# Swapping residues in a nanobody against a DUF2845 protein

The target is a DUF2845 domain-containing protein from Marinobacterium lutimaris.

Target sequence: MKKALSAAIIAASLLAATQAHALRIDKPGGGSVLIDAGDSITKVRNTLGRPTAWDTAKVCKSPTRSSCRGDKAWGTRYQYQANGRTYIIDEYDGIVTQVEVLR

Starting nanobody, numbered sequentially rather than by an antibody scheme: QVQLVESGGGLVQAGGSLRLSCAASGSIIEIIIMGWYRQAPGKQRELVAAIIRSGGTDYADSVKGRFTISRDNAKNTVYLQMNSLKPGDTAVYYCNLKAETPGGIEHYWGQGTQVTVSS

Predicted complex (target, then binder):
């Protein structure tokens, strides 16, 4: 897994911060899984596998479905490709704190 | 797969100092974040300090100016220098590592080391 894309992806995710969304993943055998702020990062890995990129970033410390209005701290920003889109998932202390889509 | 070995805890008088160490070993591709958490009886575990590879840090407000986190990247070791200790710093201190391994990115915890500050 490479960090080579992190600067461009992180800059693009700031623009997408105005579009906080839950991520719905359709399963091959039917049904779906919802990834949202508040979920364990383990659920993300079990649902989506390895991220396409990641880097450290100042992320929201608490789950939010809007822009982060609280404290930020060093956590991890993950990039995932799903549903023909790029998703940015911020995680602090094992918990997803934001999910954003890049269009 | 990843093991954390903590040392340096103990009993100390208020105003004293302790230095905690935590060495990481195992199948580690990259250490993302290293840090220290603490938990006092009847309280939730709280972050004390964290450090990323490039040297960026976070501290709890209650320890700013008294505690210093540092890391030795060559040894995969994180340190917490605790100065001007207060009875309120009494807790079990846990080393935490967020690391990429062949199995993915995971959090790893040490077993904890007791720090007791007597008045």

Every structure and outcome here comes from prediction, and no affinity is measured.

## Tryptophan in place of Gly56

The nanobody's Gly56, in CDR2, only grazes target Trp74. What happens with tryptophan in its place?

Prediction: Computed binding goes down sharply, and the variant has no reliable docked structure. There may be too little room for a large ring, or the loop may need glycine's flexibility. The starting design stays.

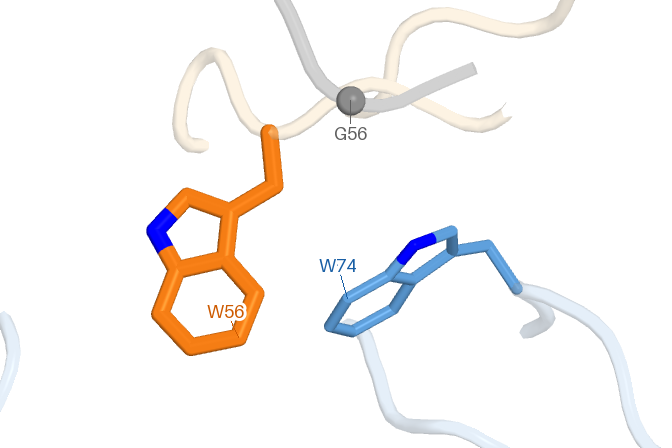
Tryptophan in place of Gly56 near target Trp74, with the old side chain gray, the new one orange and target residues blue. Only one of the repeated predictions is pictured each time, with dashes for its possible hydrogen bonds; only those that persist from model to model count as bonds in the text.

## Leucine in place of Ile32

Ile32, in CDR1, rests against target Trp54. Does leucine, the same size but branched differently, change anything?

Prediction: The swap is predicted to improve binding. Leu32 lies against target Thr56 instead, and the nanobody's Ile33 gains contact with that threonine too. The new shape probably seats CDR1 better on this strand. This variant becomes the best design so far.

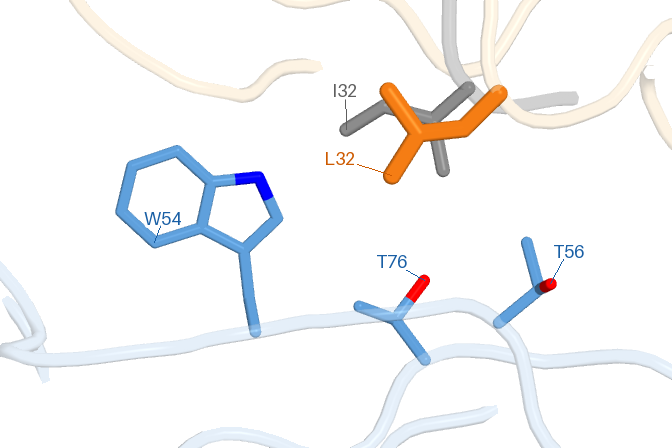
Leucine in place of Ile32, with target Trp54, Thr56 and Thr76.

## Arginine in place of Ile29, threonine in place of Ile52

Ile29, in CDR1, has no lasting target contact, while Ile52, in CDR2, leans on target Thr56 and Trp74. How do a charged and a polar replacement fare together?

Prediction: The pair is computed to be unfavorable and is dropped. Arg29 finds no lasting partner, Thr52 keeps the same neighbors, and the nanobody's Ile105 and Glu106 gain packing on target Tyr78 and Arg45, respectively. These contacts do not explain the decline, and either swap could be responsible.

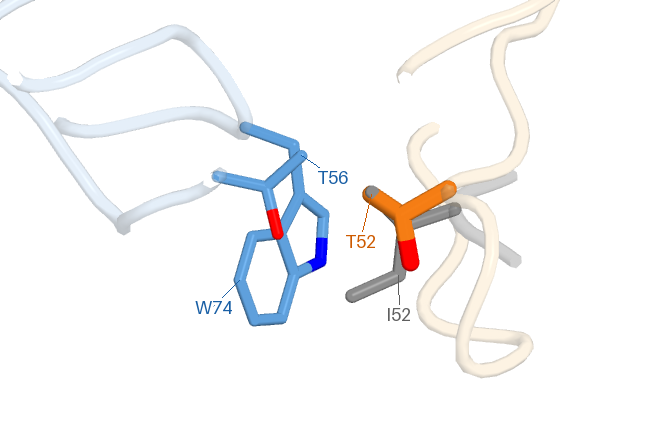
Threonine in place of Ile52, with target Thr56 and Trp74.

## Tryptophan in place of Arg53, leucine in place of Gly56

In CDR2, Arg53 sits near another positive charge, target Lys3, and Gly56 brushes target Trp74. What follows from making both hydrophobic?

Prediction: Computed binding falls steeply, with no dependable placement on the target, so neither swap is kept. Both variants that enlarge Gly56 fare badly, suggesting it should stay small, though Trp53 may contribute here.

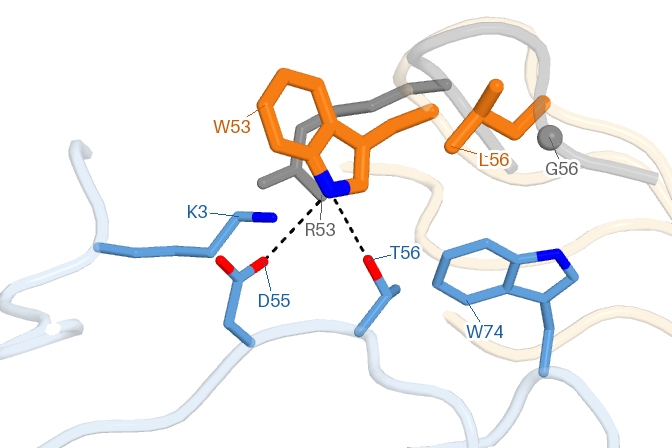
Tryptophan in place of Arg53 and leucine in place of Gly56, with target Lys3, Asp55, Thr56 and Trp74.

## Leucine in place of Ile52, valine in place of Ile105

Ile52 contacts target Thr56 and Trp74, and Ile105, in CDR3, contacts target Trp54. What do these conservative swaps do?

Prediction: Together they are predicted to impair binding severely, and both are discarded. No convincing complex emerges. Shape may matter as much as hydrophobicity, but the two effects cannot be separated.

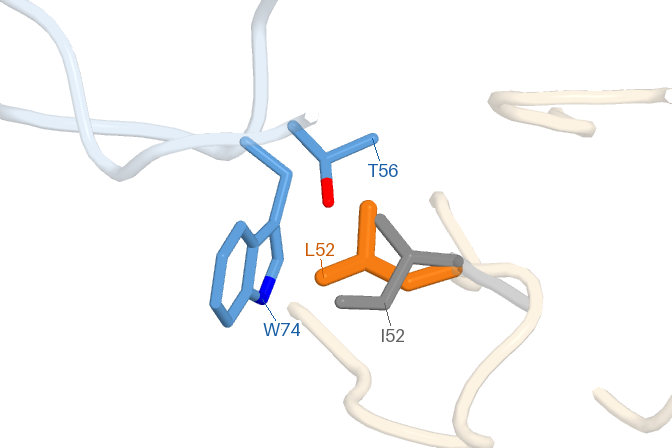
Leucine in place of Ile52, laid onto the earlier design's pose, with target Thr56 and Trp74.

## Valine in place of Asp58

Asp58, in CDR2, forms a salt bridge with target Lys58, lies against target Ala73 and Trp74, and hydrogen-bonds to that tryptophan's backbone. How does valine do here?

Prediction: The swap is computed to be highly unfavorable, leaving the binding mode uncertain. Valine offers neither charge nor side-chain hydrogen bonding, which probably costs CDR2 an anchor. Asp58 stays.

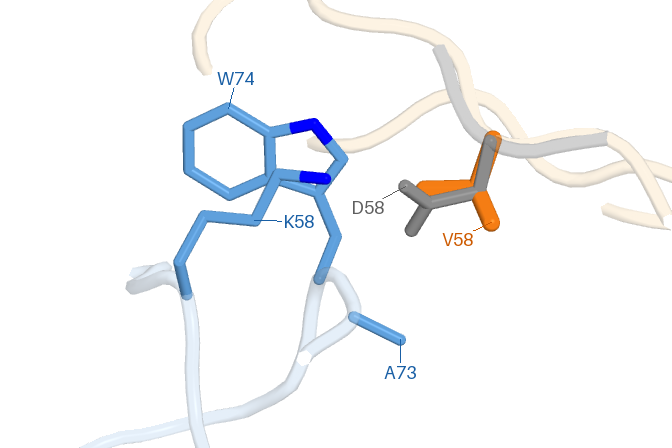
Valine in place of Asp58, laid onto the earlier design's pose, with target Lys58, Ala73 and Trp74.

## Leucine in place of Ile105

Ile105 sits against target Trp54. What does leucine do in its place?

Prediction: Computed binding goes up. Leu105 touches both Trp54 and Tyr78 of the target, and its backbone hydrogen-bonds to target Arg45, although the nanobody's Lys98 loses a hydrogen bond to target Thr76. Branching farther from the backbone seems to suit this aromatic patch. The variant, carrying Leu32 and Leu105, is now the best design so far.

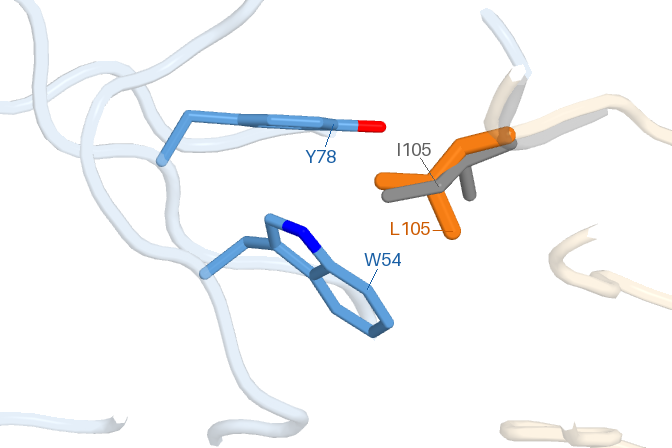
Leucine in place of Ile105, with target Trp54 and Tyr78.

## Proline in place of Leu105

Leu105 meets target Trp54 and Tyr78 through its side chain and target Arg45 through its backbone. What is the effect of proline's ring?

Prediction: Proline is predicted to impair binding, so leucine remains. The aromatic contacts survive, but the bond to target Arg45 goes, and the nanobody's His107 loses its contacts with target Asp93 and Gly94. The rigid ring may constrain CDR3 awkwardly.

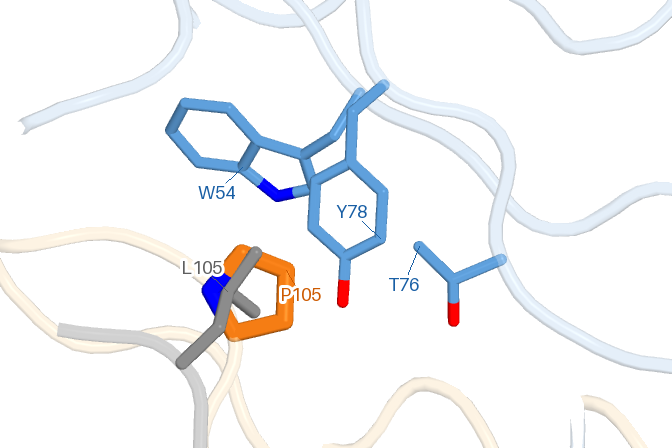
Proline in place of Leu105, with target Trp54, Thr76 and Tyr78.

## Glutamine in place of Ile33

Ile33, in CDR1, covers target Thr56 and Gly75. How does the longer, polar glutamine fare?

Prediction: Computed binding drops heavily, and the variant cannot be placed with confidence. Target Gly75 has no side chain, so it probably offers a flat spot that suits isoleucine's nonpolar bulk better than a flexible amide. Ile33 stays.

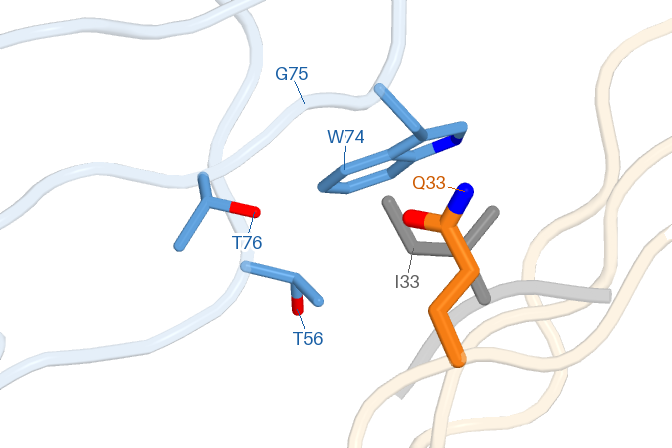
Glutamine in place of Ile33, with target Thr56, Trp74, Gly75 and Thr76.

## Asparagine in place of Glu106

Glu106, in CDR3, forms a salt bridge with target Arg45. What comes of a neutral asparagine?

Prediction: Computed binding is essentially unchanged, although Asn106 only skims the arginine. The glutamate's bridge apparently adds little, perhaps because water competes for both charges. The swap is not carried forward.

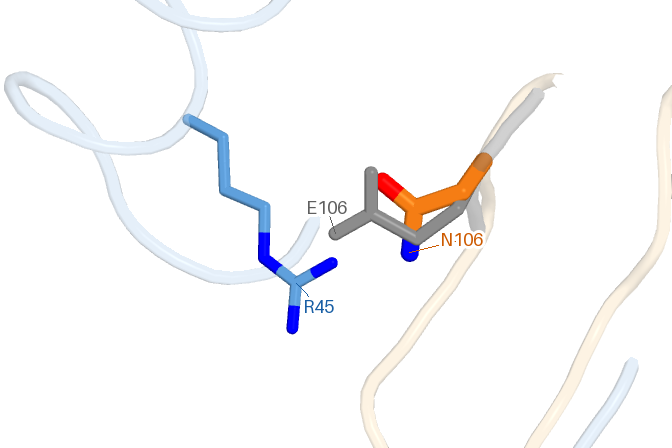
Asparagine in place of Glu106, with target Arg45.

## Aspartate in place of Glu100 and Glu106

In the best design so far, CDR3's Glu100 lies against target Trp54, while Glu106 pairs with target Arg45. What happens when both acids are shortened?

Prediction: The pair is computed to be favorable. Asp100 forms a salt bridge with target Arg50, Asp106 keeps the one with target Arg45, and the nanobody's Leu105 gains contact with target Pro51. Shorter acids may draw the loop closer, though neither swap can take sole credit. Both join the best design so far.

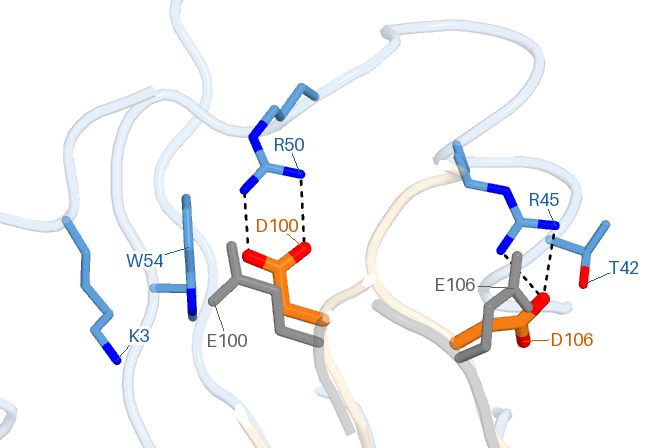
Aspartate in place of Glu100 and Glu106, with target Lys3, Thr42, Arg45, Arg50 and Trp54.

## Valine in place of Ile33

Ile33 still covers target Thr56 and Gly75. What does valine, one carbon smaller, do?

Prediction: This swap is predicted to impair binding greatly and is dropped. Val33 hardly reaches target Thr56, and the nanobody's Lys98 and Leu105 lose their packing on target Thr76 and Pro51, respectively. Taken with the glutamine variant, this suggests the site needs both nonpolar character and isoleucine's reach.

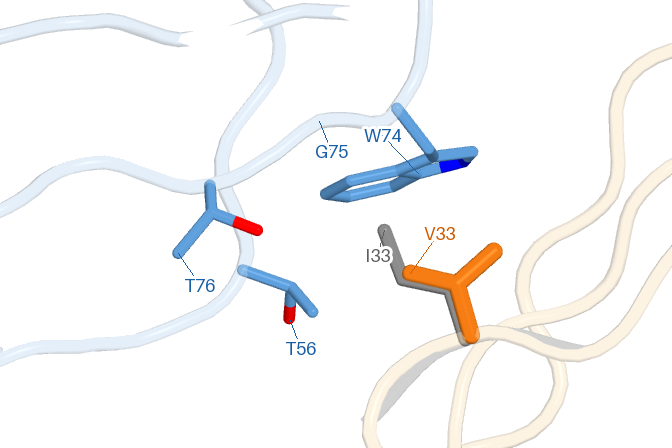
Valine in place of Ile33, with target Thr56, Trp74, Gly75 and Thr76.

## Threonine in place of Leu105

Leu105 now nestles among target Pro51, Trp54 and Tyr78, with its backbone bonded to target Arg45. How does threonine compare?

Prediction: Computed binding goes down a long way. Thr105 keeps the backbone hydrogen bond but loses the packing, so covering these rings with a nonpolar side chain is probably this position's main contribution. Leu105 stays.

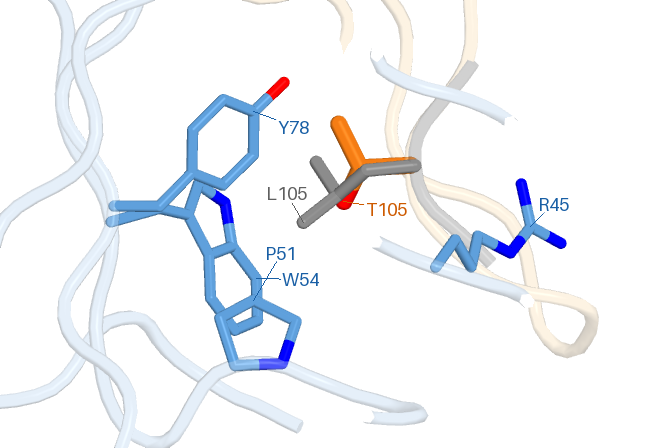
Threonine in place of Leu105, with target Arg45, Pro51, Trp54 and Tyr78.

## Tyrosine in place of His107

His107, in CDR3, rests on target Asp93 and hydrogen-bonds to target Glu91 and the backbone of target Gly94. What does the larger tyrosine bring?

Prediction: Computed binding stays about level, and histidine is retained. Tyr107 keeps those interactions, adds packing on target Glu91 and Gly94, and bonds to the backbone of target Asp93. Meanwhile the nanobody's Lys98 loses its packing on target Thr76, so gains and losses may cancel.

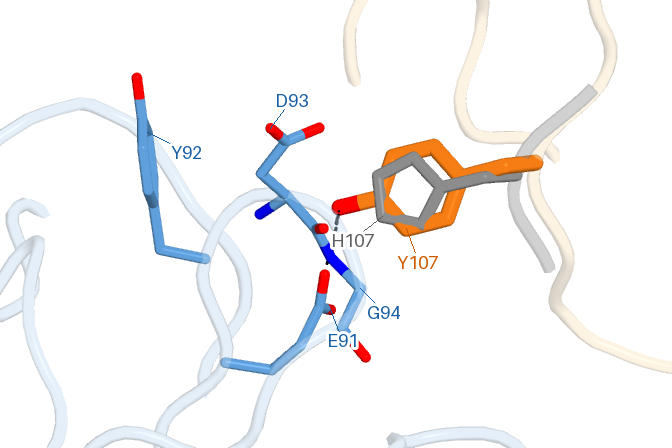
Tyrosine in place of His107, with target Glu91, Tyr92, Asp93 and Gly94.

## Asparagine in place of Gly103, alanine in place of Asp106

In CDR3, Gly103 grazes target Arg45 and Asp106 forms a salt bridge with it. How does changing both play out?

Prediction: The combination is computed to be unfavorable and is set aside. Asn103 has no persistent contact, and Ala106 only brushes the arginine. The lost bridge is a tempting explanation, but neutral Asn106 is tolerated in an earlier variant, so replacing the flexible glycine could matter as much.

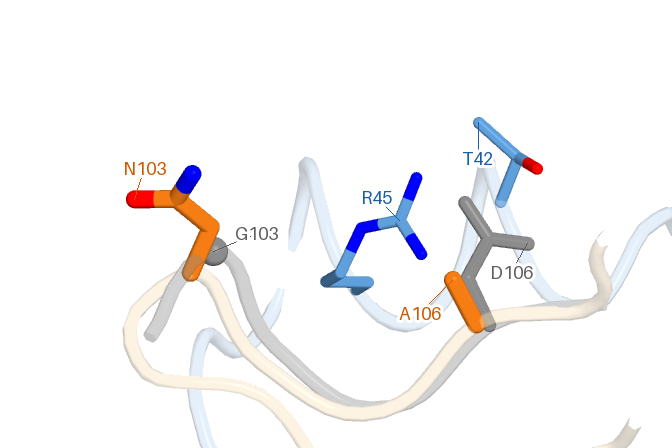
Asparagine in place of Gly103 and alanine in place of Asp106, with target Thr42 and Arg45.

## Isoleucine in place of Leu32, glutamate in place of Asp106

Leu32 lies against target Thr56, and Asp106 pairs with target Arg45. What happens when both return to their starting residues?

Prediction: Computed binding falls sharply, so neither reversal is kept. Ile32 shifts back to target Trp54, and Glu106 holds the salt bridge, but the nanobody's Leu105 loses its backbone bond to target Arg45. This fits the earlier preference for Leu32, without showing how much each swap costs.

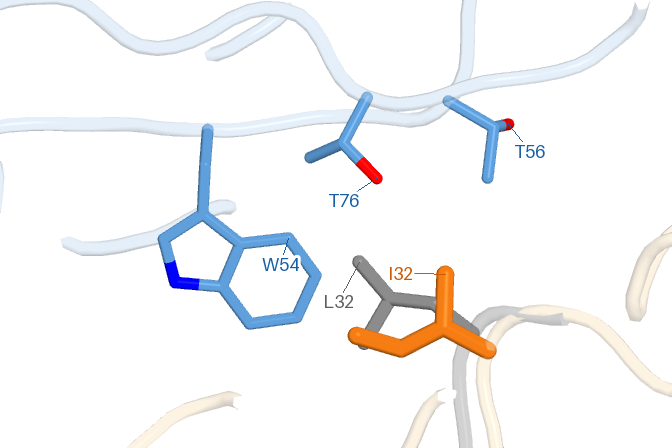
Isoleucine in place of Leu32, with target Trp54, Thr56 and Thr76.

## Proline in place of Leu105, alongside Asp100 and Asp106

Leu105 contacts target Pro51, Trp54 and Tyr78 and bonds to target Arg45. How does proline fare in a loop that now carries the shorter acids?

Prediction: It is again predicted to impair binding, and leucine stays. This time Pro105 keeps all those contacts, and the nanobody's Asp100 adds packing on target Trp54. The contacts do not account for the decline, which may reflect loop strain or a shallower fit.

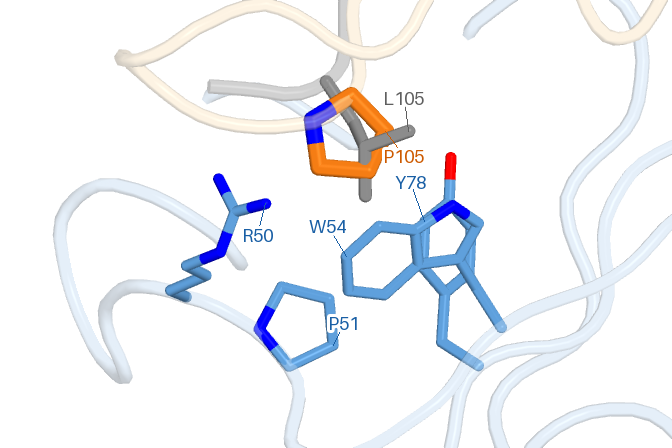
Proline in place of Leu105, with target Arg50, Pro51, Trp54 and Tyr78.

## Isoleucine in place of Asp100

Asp100 forms a salt bridge with target Arg50, near target Trp54. What does a hydrophobic isoleucine do here?

Prediction: The swap is computed to be strongly unfavorable and is dropped. Ile100 trades the bridge for packing on target Trp54. The nanobody's Leu32 moves from target Thr56 to Trp54, and its Lys98 and Leu105 lose their packing on target Thr76 and Pro51. A new backbone bond from its Gly103 to target Arg45 does not compensate. The aspartate's bridge probably helps keep the loops aligned.

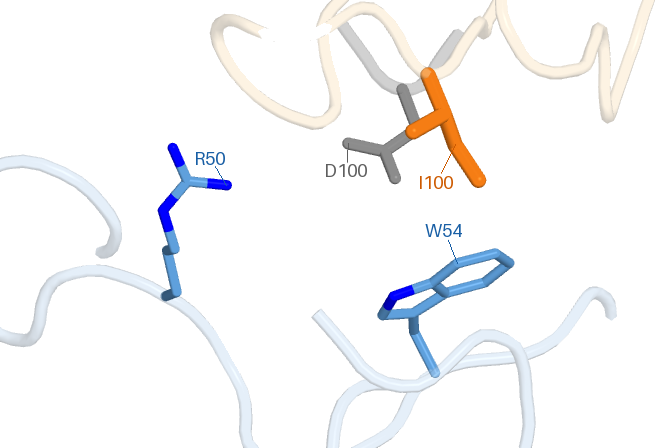
Isoleucine in place of Asp100, with target Arg50 and Trp54.

## Asparagine in place of Asp58

Asp58 still pairs with target Lys58, touches target Ala73 and Trp74, and bonds to the latter's backbone. What does asparagine, similar in shape but neutral, do?

Prediction: Computed binding plunges, and no trustworthy complex is found. Since valine also fares badly, the negative charge is probably what this site needs. Asp58 stays.

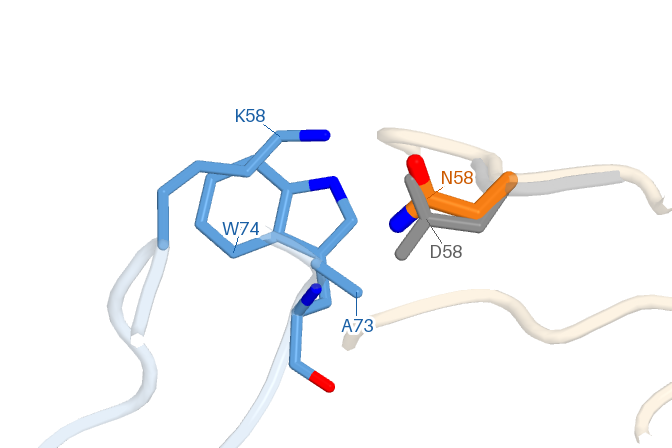
Asparagine in place of Asp58, laid onto the earlier design's pose, with target Lys58, Ala73 and Trp74.

## What the predictions favor against this target

The best design overall has leucine in place of Ile32 and Ile105, and aspartate in place of Glu100 and Glu106. Its computed binding is far better than the starting design's, and its interface is predicted with confidence.

Final nanobody: QVQLVESGGGLVQAGGSLRLSCAASGSIIEILIMGWYRQAPGKQRELVAAIIRSGGTDYADSVKGRFTISRDNAKNTVYLQMNSLKPGDTAVYYCNLKADTPGGLDHYWGQGTQVTVSS

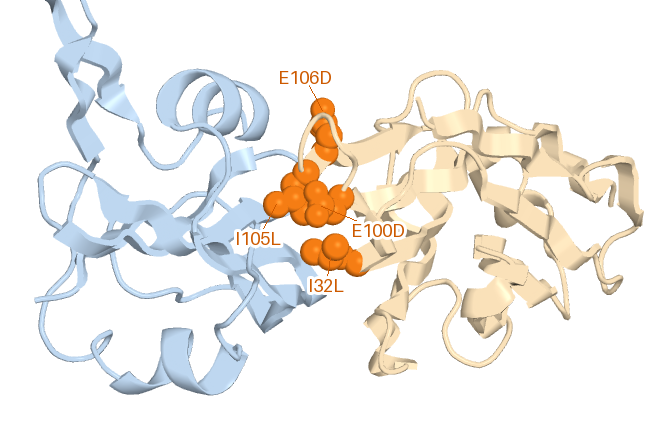
The final complex, with the target pale blue, the nanobody pale orange and the side chains that differ from the start as orange spheres.

The predictions favor closely fitted nonpolar side chains over the target's strands. The nanobody's Leu32 meets target Thr56, its Ile33 covers target Thr56 and Gly75, and its Leu105 fits among target Pro51, Trp54 and Tyr78. Its Ile52 lies on target Thr56 and Trp74, though it is never changed alone.

They also favor acids facing the target's basic residues, above all Asp58 opposite target Lys58 and Asp100 opposite target Arg50. Asp106 pairs with target Arg45, but the evidence for needing a charge there is weaker.

At the target's acidic patch, the nanobody's Lys98 pairs with Glu91, while its framework Tyr37 and Arg45 engage Asp93; these are modelled contacts that no swap tests. Nanobody position 107 accepts histidine or tyrosine, both rings that can hydrogen-bond.

On the nanobody, the predictions argue against bulk at position 56, a neutral residue at 58, a smaller or polar one at 33, isoleucine at 100, and proline or threonine at 105.